# Shaping a nanobody against an AlkB-like domain

The target is an AlkB-like domain-containing protein from Triparma, annotated as an alpha-ketoglutarate-dependent dioxygenase. The binding site spans a helical face, several strands and the loops around them. The binder is a 125-residue nanobody with three variable loops, CDR1, CDR2 and CDR3.

Target sequence: MMKNMNDPTSNLSQPIPGLFLIADFLTPDEESALIQNLLTESSPPFKLSNFNGPNFSKRWGVHCNLRDRRVNSPQHPLPSYLIELIEPKLSTLNNPKLQNWKMNEANAISYSKSQNHHLEDHVDDRFLSKEVICNLSLLGDCRMTFTRVKDSTKGLDKGKKGDEVKVLLKRRTLQVLTGEARYNYTHGIRNEDILGDERISITMRESPLTDNKK

Starting nanobody: QVQLVESGGGSVQAGGSLRLSCAASGYTSGIRVMGWFRQAPGKEREGVAALFTSSGTTYYADSVKGRFTVSLDNAKNTVYLQMNSLKPEDTALYYCAAIAPVRTGSGEVIRTPYWGQGTQVTVSA

Folding the sequences together gives this model.
Amino acid sequence: MMKNMNDPTSNLSQPIPGLFLIADFLTPDEESALIQNLLTESSPPFKLSNFNGPNFSKRWGVHCNLRDRRVNSPQHPLPSYLIELIEPKLSTLNNPKLQNWKMNEANAISYSKSQNHHLEDHVDDRFLSKEVICNLSLLGDCRMTFTRVKDSTKGLDKGKKGDEVKVLLKRRTLQVLTGEARYNYTHGIRNEDILGDERISITMRESPLTDNKK
Amino acid sequence: QVQLVESGGGSVQAGGSLRLSCAASGYTSGIRVMGWFRQAPGKEREGVAALFTSSGTTYYADSVKGRFTVSLDNAKNTVYLQMNSLKPEDTALYYCAAIAPVRTGSGEVIRTPYWGQGTQVTVSA
């Protein structure tokens, strides 16, 4: 098991290479203000979604059209309340992959344990997002399940046997997915791993911009 | 689908107290958050306090923390705002809000805030 204890980005240990956790990334007051903005902003609203779910979600920022290989202008720009909170804090982290990272897309997901919400295991699309993905946990804690994706190369299986790992994500924690954590593990949240009754998350990505001249 | 009725507003001298009430009716089983917002003349509406109905988790604006308390009576679907040590800058129209699901005309299910009509709080020096 690899630990990230000596990486200045992570202040929590965990067993998955490329996964960094920064506890107390937000203060309680910062968390409260962000949650209020998320819940009362009606453009966009939280919508019930079965994509990777069910859960309620909303989105801001660019939308990449894979069919046309174009980046469309957002219907909902990234909100200033998110950018102004997050970008200064990221600049204080000592991680080379974050130094040139700039979000242009975000989504928030609201989970209710009592409504059987969950997040299906998945790997974020390589075309729709560059390597680094940041995720904030708000309101409640969860355990995220990471499962190694098996590679198939002419009869060889490089995945670990019994390779499911649950990682605790406490409220106000920033999770940064890079490297193996980003590409070689699926991640998801089972309903029973929503601790308490409610959780809100915000995922922030840098979508690769497609040259419109093509 | 959700209707909210506020009460308890009025005029008070600085240092005084008021208790606001907000009763929810209609489709109340879907309400996940209840809370209070306020709007002073010429200012944007701002959040004051909120409560998640299932966990009891509360949130307060910095300007009211320690002076205001939000609480919920689940049996009555009523949220309260106890306002102590009132200051002239607390003068505003106070709105109750509830976050609940609604089905849109396109068939999507969204969560949206429902608002009451507001109750005036005036704090004189």

Residues are numbered sequentially along each chain, without an antibody numbering scheme. Every structure and binding effect here is a computed estimate, and none has been measured. Each trial mutates the current lead, the best design so far, and is compared with it.

## CDR3, CDR1 and the target's strands

Would R32Y and R111G together strengthen the nanobody's grip? In CDR1, Arg32 forms a salt bridge with target Glu198. In CDR3, Arg111 lies against target Phe56 and hydrogen-bonds to Ser110, Gln115 and the backbone of Phe46.

No, the predicted grip is far weaker, and the starting design stays. The model cannot place this variant with confidence. Losing a salt bridge could hurt, as could stripping position 111 of its side chain, but the two effects cannot be separated.

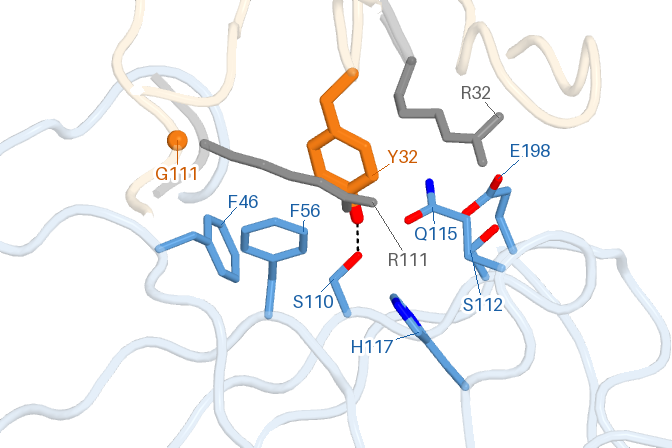
R32Y and R111G near target Phe46, Phe56 and Glu198, with old side chains in gray, new ones in orange and target residues in blue. Dashes in these pictures mark polar contacts in a single prediction; the text follows the consensus of the predictions, so the two can differ.

Does R111F alone give better affinity? It trades the arginine that touches target Phe56, Ser110 and Gln115 for an aromatic ring.

Yes, predicted affinity improves, and this becomes the current lead. Phe111 keeps the backbone bond and nestles against target Leu39, Phe46, Phe56 and Ser110. Binder Pro101 and Pro113 also pick up contacts. This largely nonpolar patch probably suits a hydrophobic side chain better than a charged one.

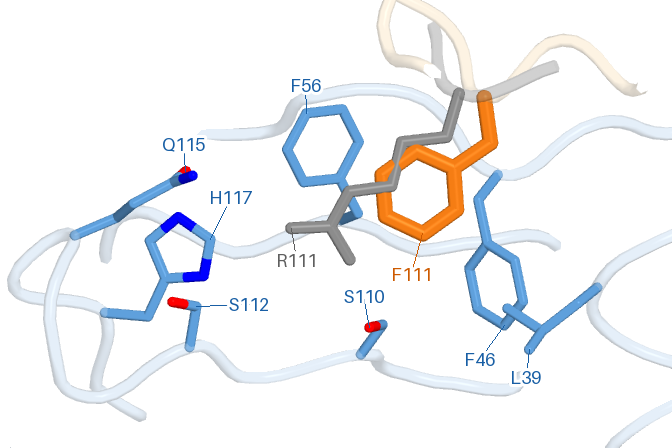
R111F beside target Leu39, Phe46, Phe56 and Ser110.

Does P113E raise, lower or preserve binding? Pro113, further along CDR3, rests on target Thr40 and Ser42.

It lowers predicted binding and is dropped. Glu113 retains Thr40 but loses Ser42. Proline's compact ring may both fit this spot and steady the loop, which a flexible, charged side chain would do less well.

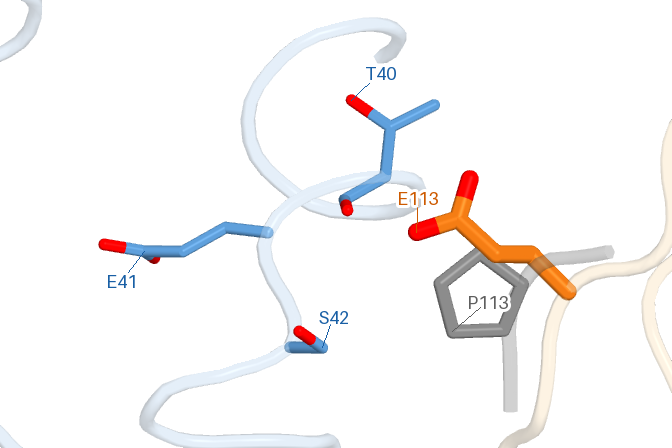
P113E next to target Thr40, Glu41 and Ser42.

Does V109I outperform the current lead? Val109 in CDR3 makes a backbone hydrogen bond with target Leu48 and touches both Leu48 and Phe56.

No, the two are predicted to perform alike, so valine stays. Ile109 keeps both interactions with Leu48, while neither it nor binder Pro101 now contacts Phe56. The extra carbon seems to add nothing useful.

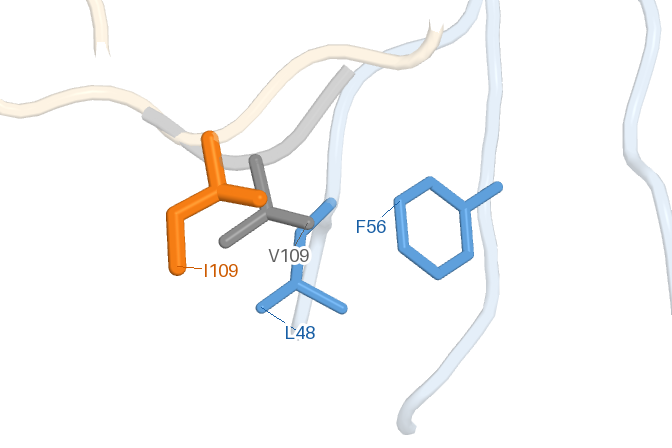
V109I with target Leu48 and Phe56.

Would F111L tighten the grip? The phenylalanine it replaces touches target Leu39, Phe46, Phe56 and Ser110.

Yes, modelled binding strengthens, and Leu111 is carried forward. It keeps the backbone bond and the packing on both target phenylalanines, but gives up Leu39 and Ser110. The contacts alone don't explain the gain, though a smaller, branched side chain may settle against the two rings more comfortably.

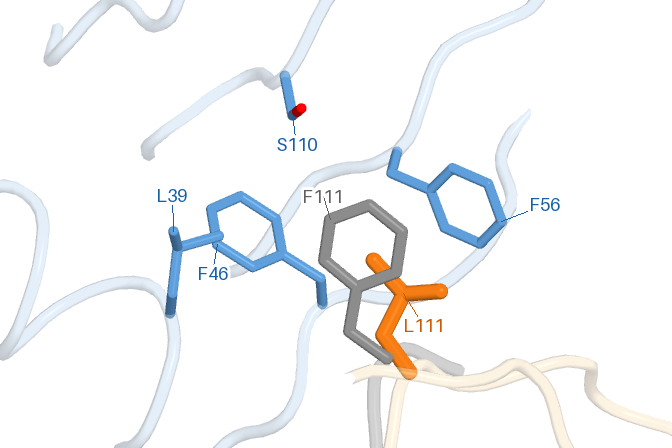
F111L among target Leu39, Phe46, Phe56 and Ser110.

Does E108Q improve affinity? Glu108 in CDR3 lies along target Lys47 and forms a salt bridge with it.

No, computed affinity is about equal, and glutamate stays. Gln108 preserves the packing without the charge pair. Salt bridges at a protein's surface compete with water, which may be why this one seems dispensable.

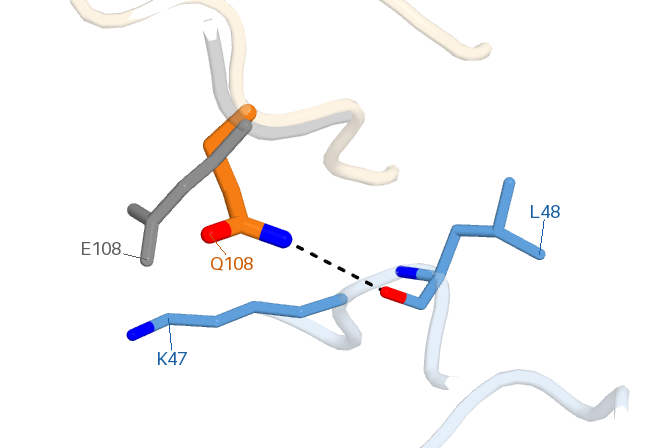
E108Q alongside target Lys47 and Leu48.

Which way does R32H move binding? In the current lead, Arg32 hydrogen-bonds to target Ser110 and still pairs with Glu198.

It raises predicted binding, and His32 joins the current lead. The histidine only grazes target Ser110 and Gln115, and binder Val109 loses touch with Phe56, so the contacts offer no clear explanation. Perhaps confining a long, charged arginine here costs more than its bonds repay.

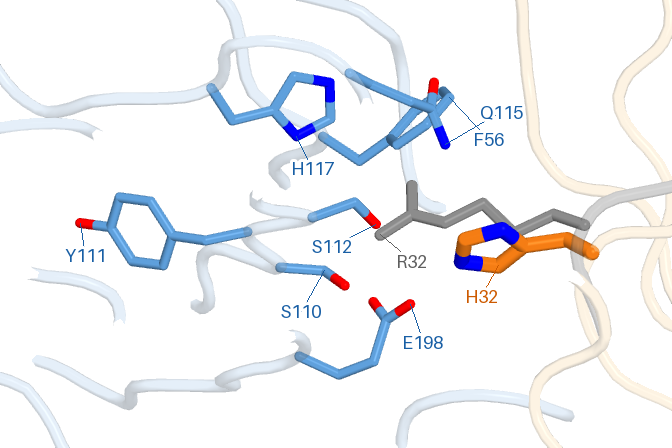
R32H near target Phe56, Ser110, Gln115 and Glu198.

## The CDR2 face and the CDR3 backbone pairing

Can F52L outperform the current lead? Phe52 in CDR2 sits against target Leu139 and Glu198.

No, it is predicted to fall far short and is discarded. Leu52 touches Glu198 but no longer reaches Leu139, and nearby binder Ser55 shifts its hydrogen bond from target Glu198 to Asp197. Spanning this part of the surface may take a broad, flat ring.

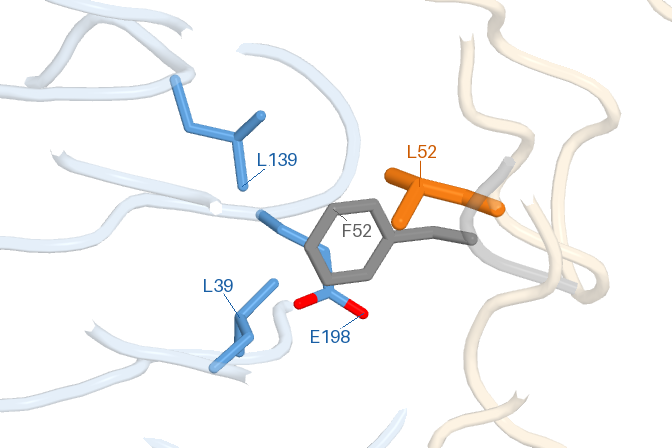
F52L with target Leu39, Leu139 and Glu198.

Would E108Y with V109F strengthen the hold? Glu108 pairs with target Lys47, while Val109 packs against Leu48 and bonds to its backbone.

No, the modelled hold weakens, and neither mutation is kept. Tyr108 lies along Lys47 without a salt bridge, and Phe109 keeps the backbone bond but loses the packing on Leu48. Since glutamine at 108 is tolerated, lost charge is an unlikely sole cause. One or both rings may fit poorly.

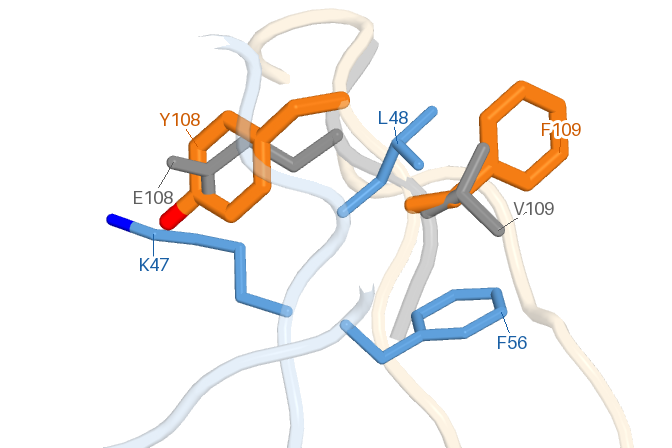
E108Y and V109F beside target Lys47, Leu48 and Phe56.

Does L111Y bring better affinity? Leu111 rests on target Phe46 and Phe56, with its backbone bonded to Phe46.

No, predicted affinity is far poorer, so leucine remains. Tyr111 makes the same contacts, which leaves the drop unexplained. One possibility is that its hydroxyl ends up in nonpolar surroundings without a hydrogen-bond partner.

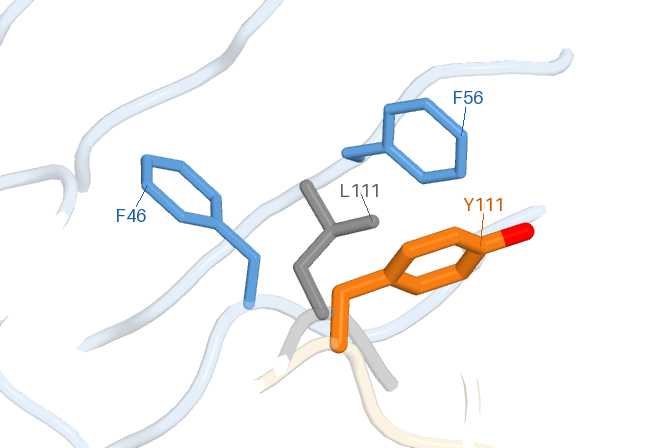
L111Y against target Phe46 and Phe56.

Do F52S and Y59F together raise, lower or preserve binding? Both sit in CDR2, where Phe52 touches target Leu139 and Glu198, and Tyr59 touches Ile35 and Leu139.

They lower predicted binding sharply and are set aside. Ser52 hydrogen-bonds to Glu198 but leaves Leu139, which Phe59 only brushes. Losing the ring at 52 is a plausible cause given the leucine result, though this pair cannot establish it.

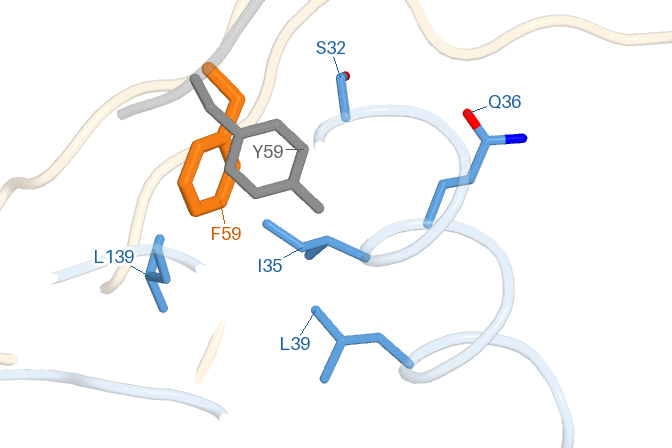
Y59F near target Ile35, Leu39 and Leu139.

Does Y59F paired with S54R outperform the current lead? Ser54, also in CDR2, makes only glancing contact with target Ser114 and Glu198, while Tyr59 leans on Ile35 and Leu139.

Yes, the pair is predicted to bind better, and both mutations are carried forward. Arg54 reaches target Gln115, and Phe59 packs against Ile35, Leu39 and Leu139. Longer reach at 54 and a fully nonpolar ring on that hydrophobic cluster could each help, but neither is tested alone.

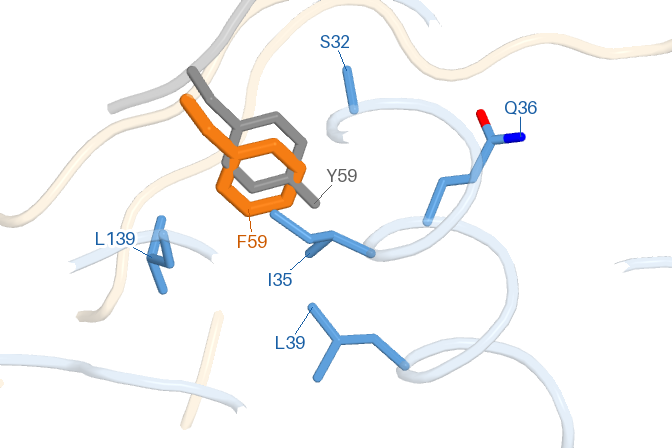
Y59F with the target's Ile35, Leu39 and Leu139.

Would F52Y firm up the grip? It adds a hydroxyl to the ring that touches target Leu139 and Glu198.

No, predicted binding stays roughly where it is, and phenylalanine is retained. Tyr52 keeps both contacts. This supports the idea that the ring is what matters here, with room to spare for a hydroxyl.

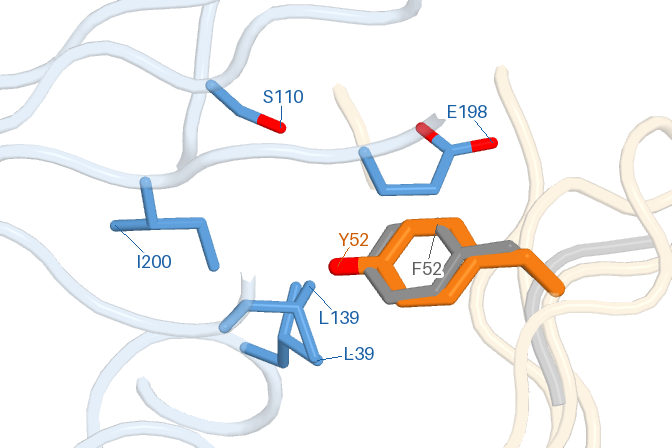
F52Y near target Leu139, Glu198 and Ile200.

## Along CDR3 and the edge of CDR2

Does L111M offer better affinity? The leucine it replaces packs against target Phe46 and Phe56.

No, computed affinity is poorer, and leucine stays. Met111 keeps those contacts and the backbone bond, and binder Val109 even regains Phe56. The contacts don't account for the loss, but methionine's flexible, unbranched chain may fit less snugly.

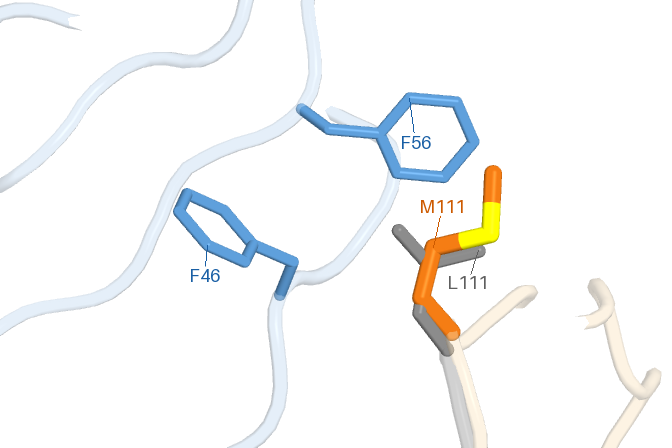
L111M beside target Phe46 and Phe56.

What does T58S do to binding? Thr58 in CDR2 has no consistent contact with the target.

Predicted binding is preserved, and the current lead stands. Ser58 makes no lasting contact either. Binder Arg54 slips off target Gln115 at no apparent cost, suggesting that this contact is not essential.

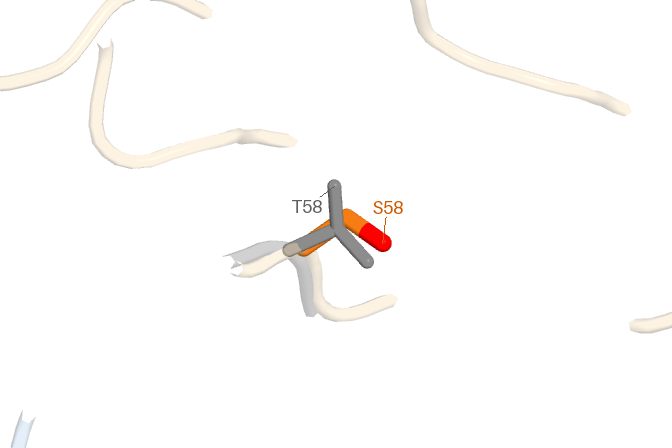
T58S, with no target residue close enough to be drawn.

Does L111W outperform the current lead? It puts the largest side chain where leucine meets target Phe46 and Phe56.

No, it is predicted to underperform and is dropped. Trp111 keeps the backbone bond and reaches target Leu39 and Ser110 as well as both rings, much as Phe111 does. Both rank below leucine, so fit seems to count for more than reach.

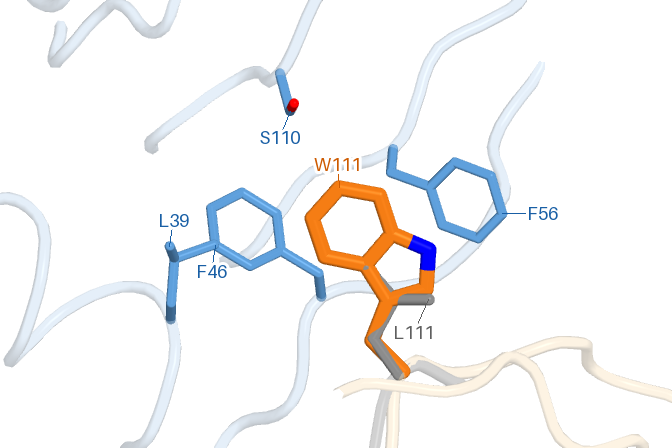
L111W among target Leu39, Phe46, Phe56 and Ser110.

Would P113R strengthen the grip? The proline sits against target Thr40 and Ser42.

No, the expected grip is much weaker, and proline remains. Arg113 merely skims target Gln36, Leu39 and Thr40. CDR2 contacts rearrange, and the binder's framework residue Phe37 loses Gln36 and Thr40. With both charges faring badly here, the likelier problem is added length or the loss of proline's rigidity.

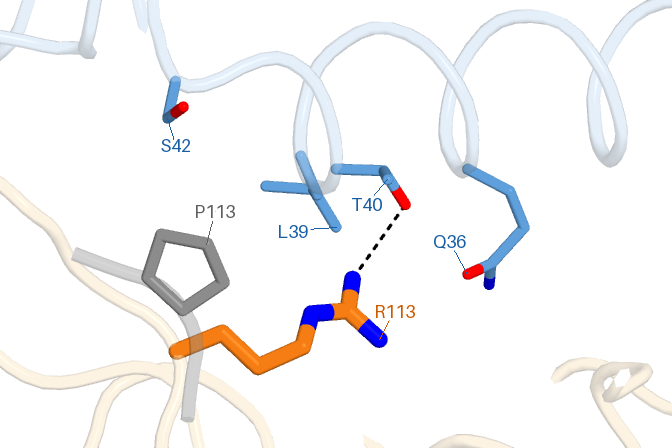
P113R near target Gln36, Leu39, Thr40 and Ser42.

Does T58N give better affinity? It replaces the CDR2 threonine that has no regular partner on the target.

No, modelled affinity is about equal, so threonine stays. Asn58 also remains clear of the target, which probably explains why small polar residues are interchangeable here.

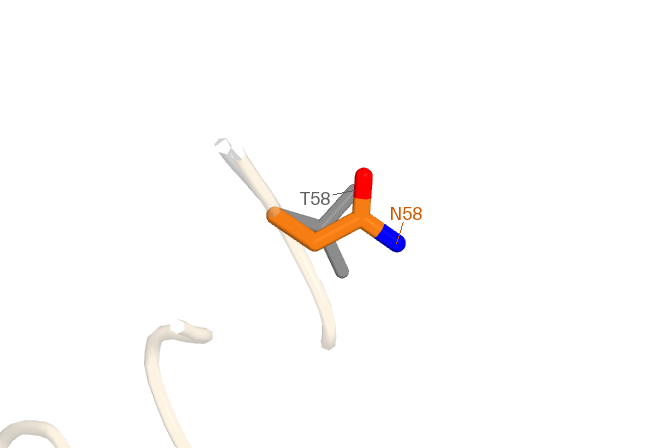
T58N, with no target residue near enough to show.

## The assembled interface

The best design overall carries R32H, S54R, Y59F and R111L. It is predicted to bind far better than the starting nanobody, and its interface is modelled with confidence.

Final nanobody: QVQLVESGGGSVQAGGSLRLSCAASGYTSGIHVMGWFRQAPGKEREGVAALFTRSGTTFYADSVKGRFTVSLDNAKNTVYLQMNSLKPEDTALYYCAAIAPVRTGSGEVILTPYWGQGTQVTVSA

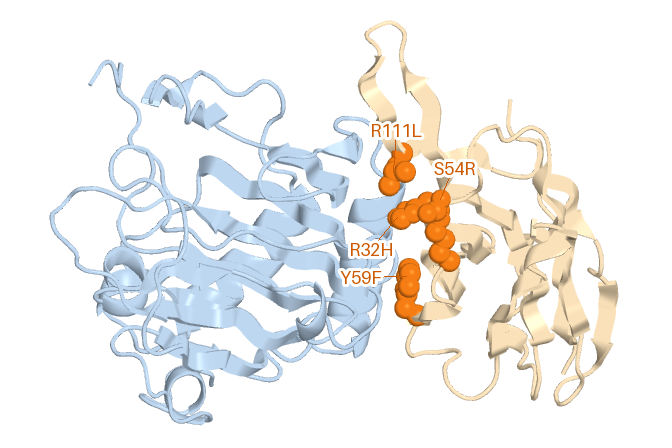
The whole final complex, with the target in pale blue, the binder in pale orange and side chains that differ from the start as orange spheres.

## What this target wants from a binder

The predictions favor a CDR3 that pairs with the target's backbone, through binder positions 109 and 111 to target Leu48 and Phe46. At 111, leucine suits the Phe46 and Phe56 rings best. Arginine, phenylalanine, methionine and tryptophan are all predicted to bind less well, and tyrosine much less well. Valine or isoleucine serves at 109, and glutamate or glutamine at 108, but aromatic rings at both are disfavored. Proline is preferred at 113, against target Thr40 and Ser42, over a long side chain of either charge.

In CDR2, the predictions favor phenylalanine or tyrosine at 52, spanning target Leu139 and Glu198, and argue against shrinking that ring. Phe59, on target Ile35, Leu39 and Leu139, is favored in combination with Arg54, while position 58 accepts any of the small polar residues tried. In CDR1, histidine is preferred to arginine at 32, and it touches target Phe56 in the final model.

Across the site, well-fitted nonpolar side chains appear to matter more than salt bridges, and added bulk is no guarantee of better predicted binding.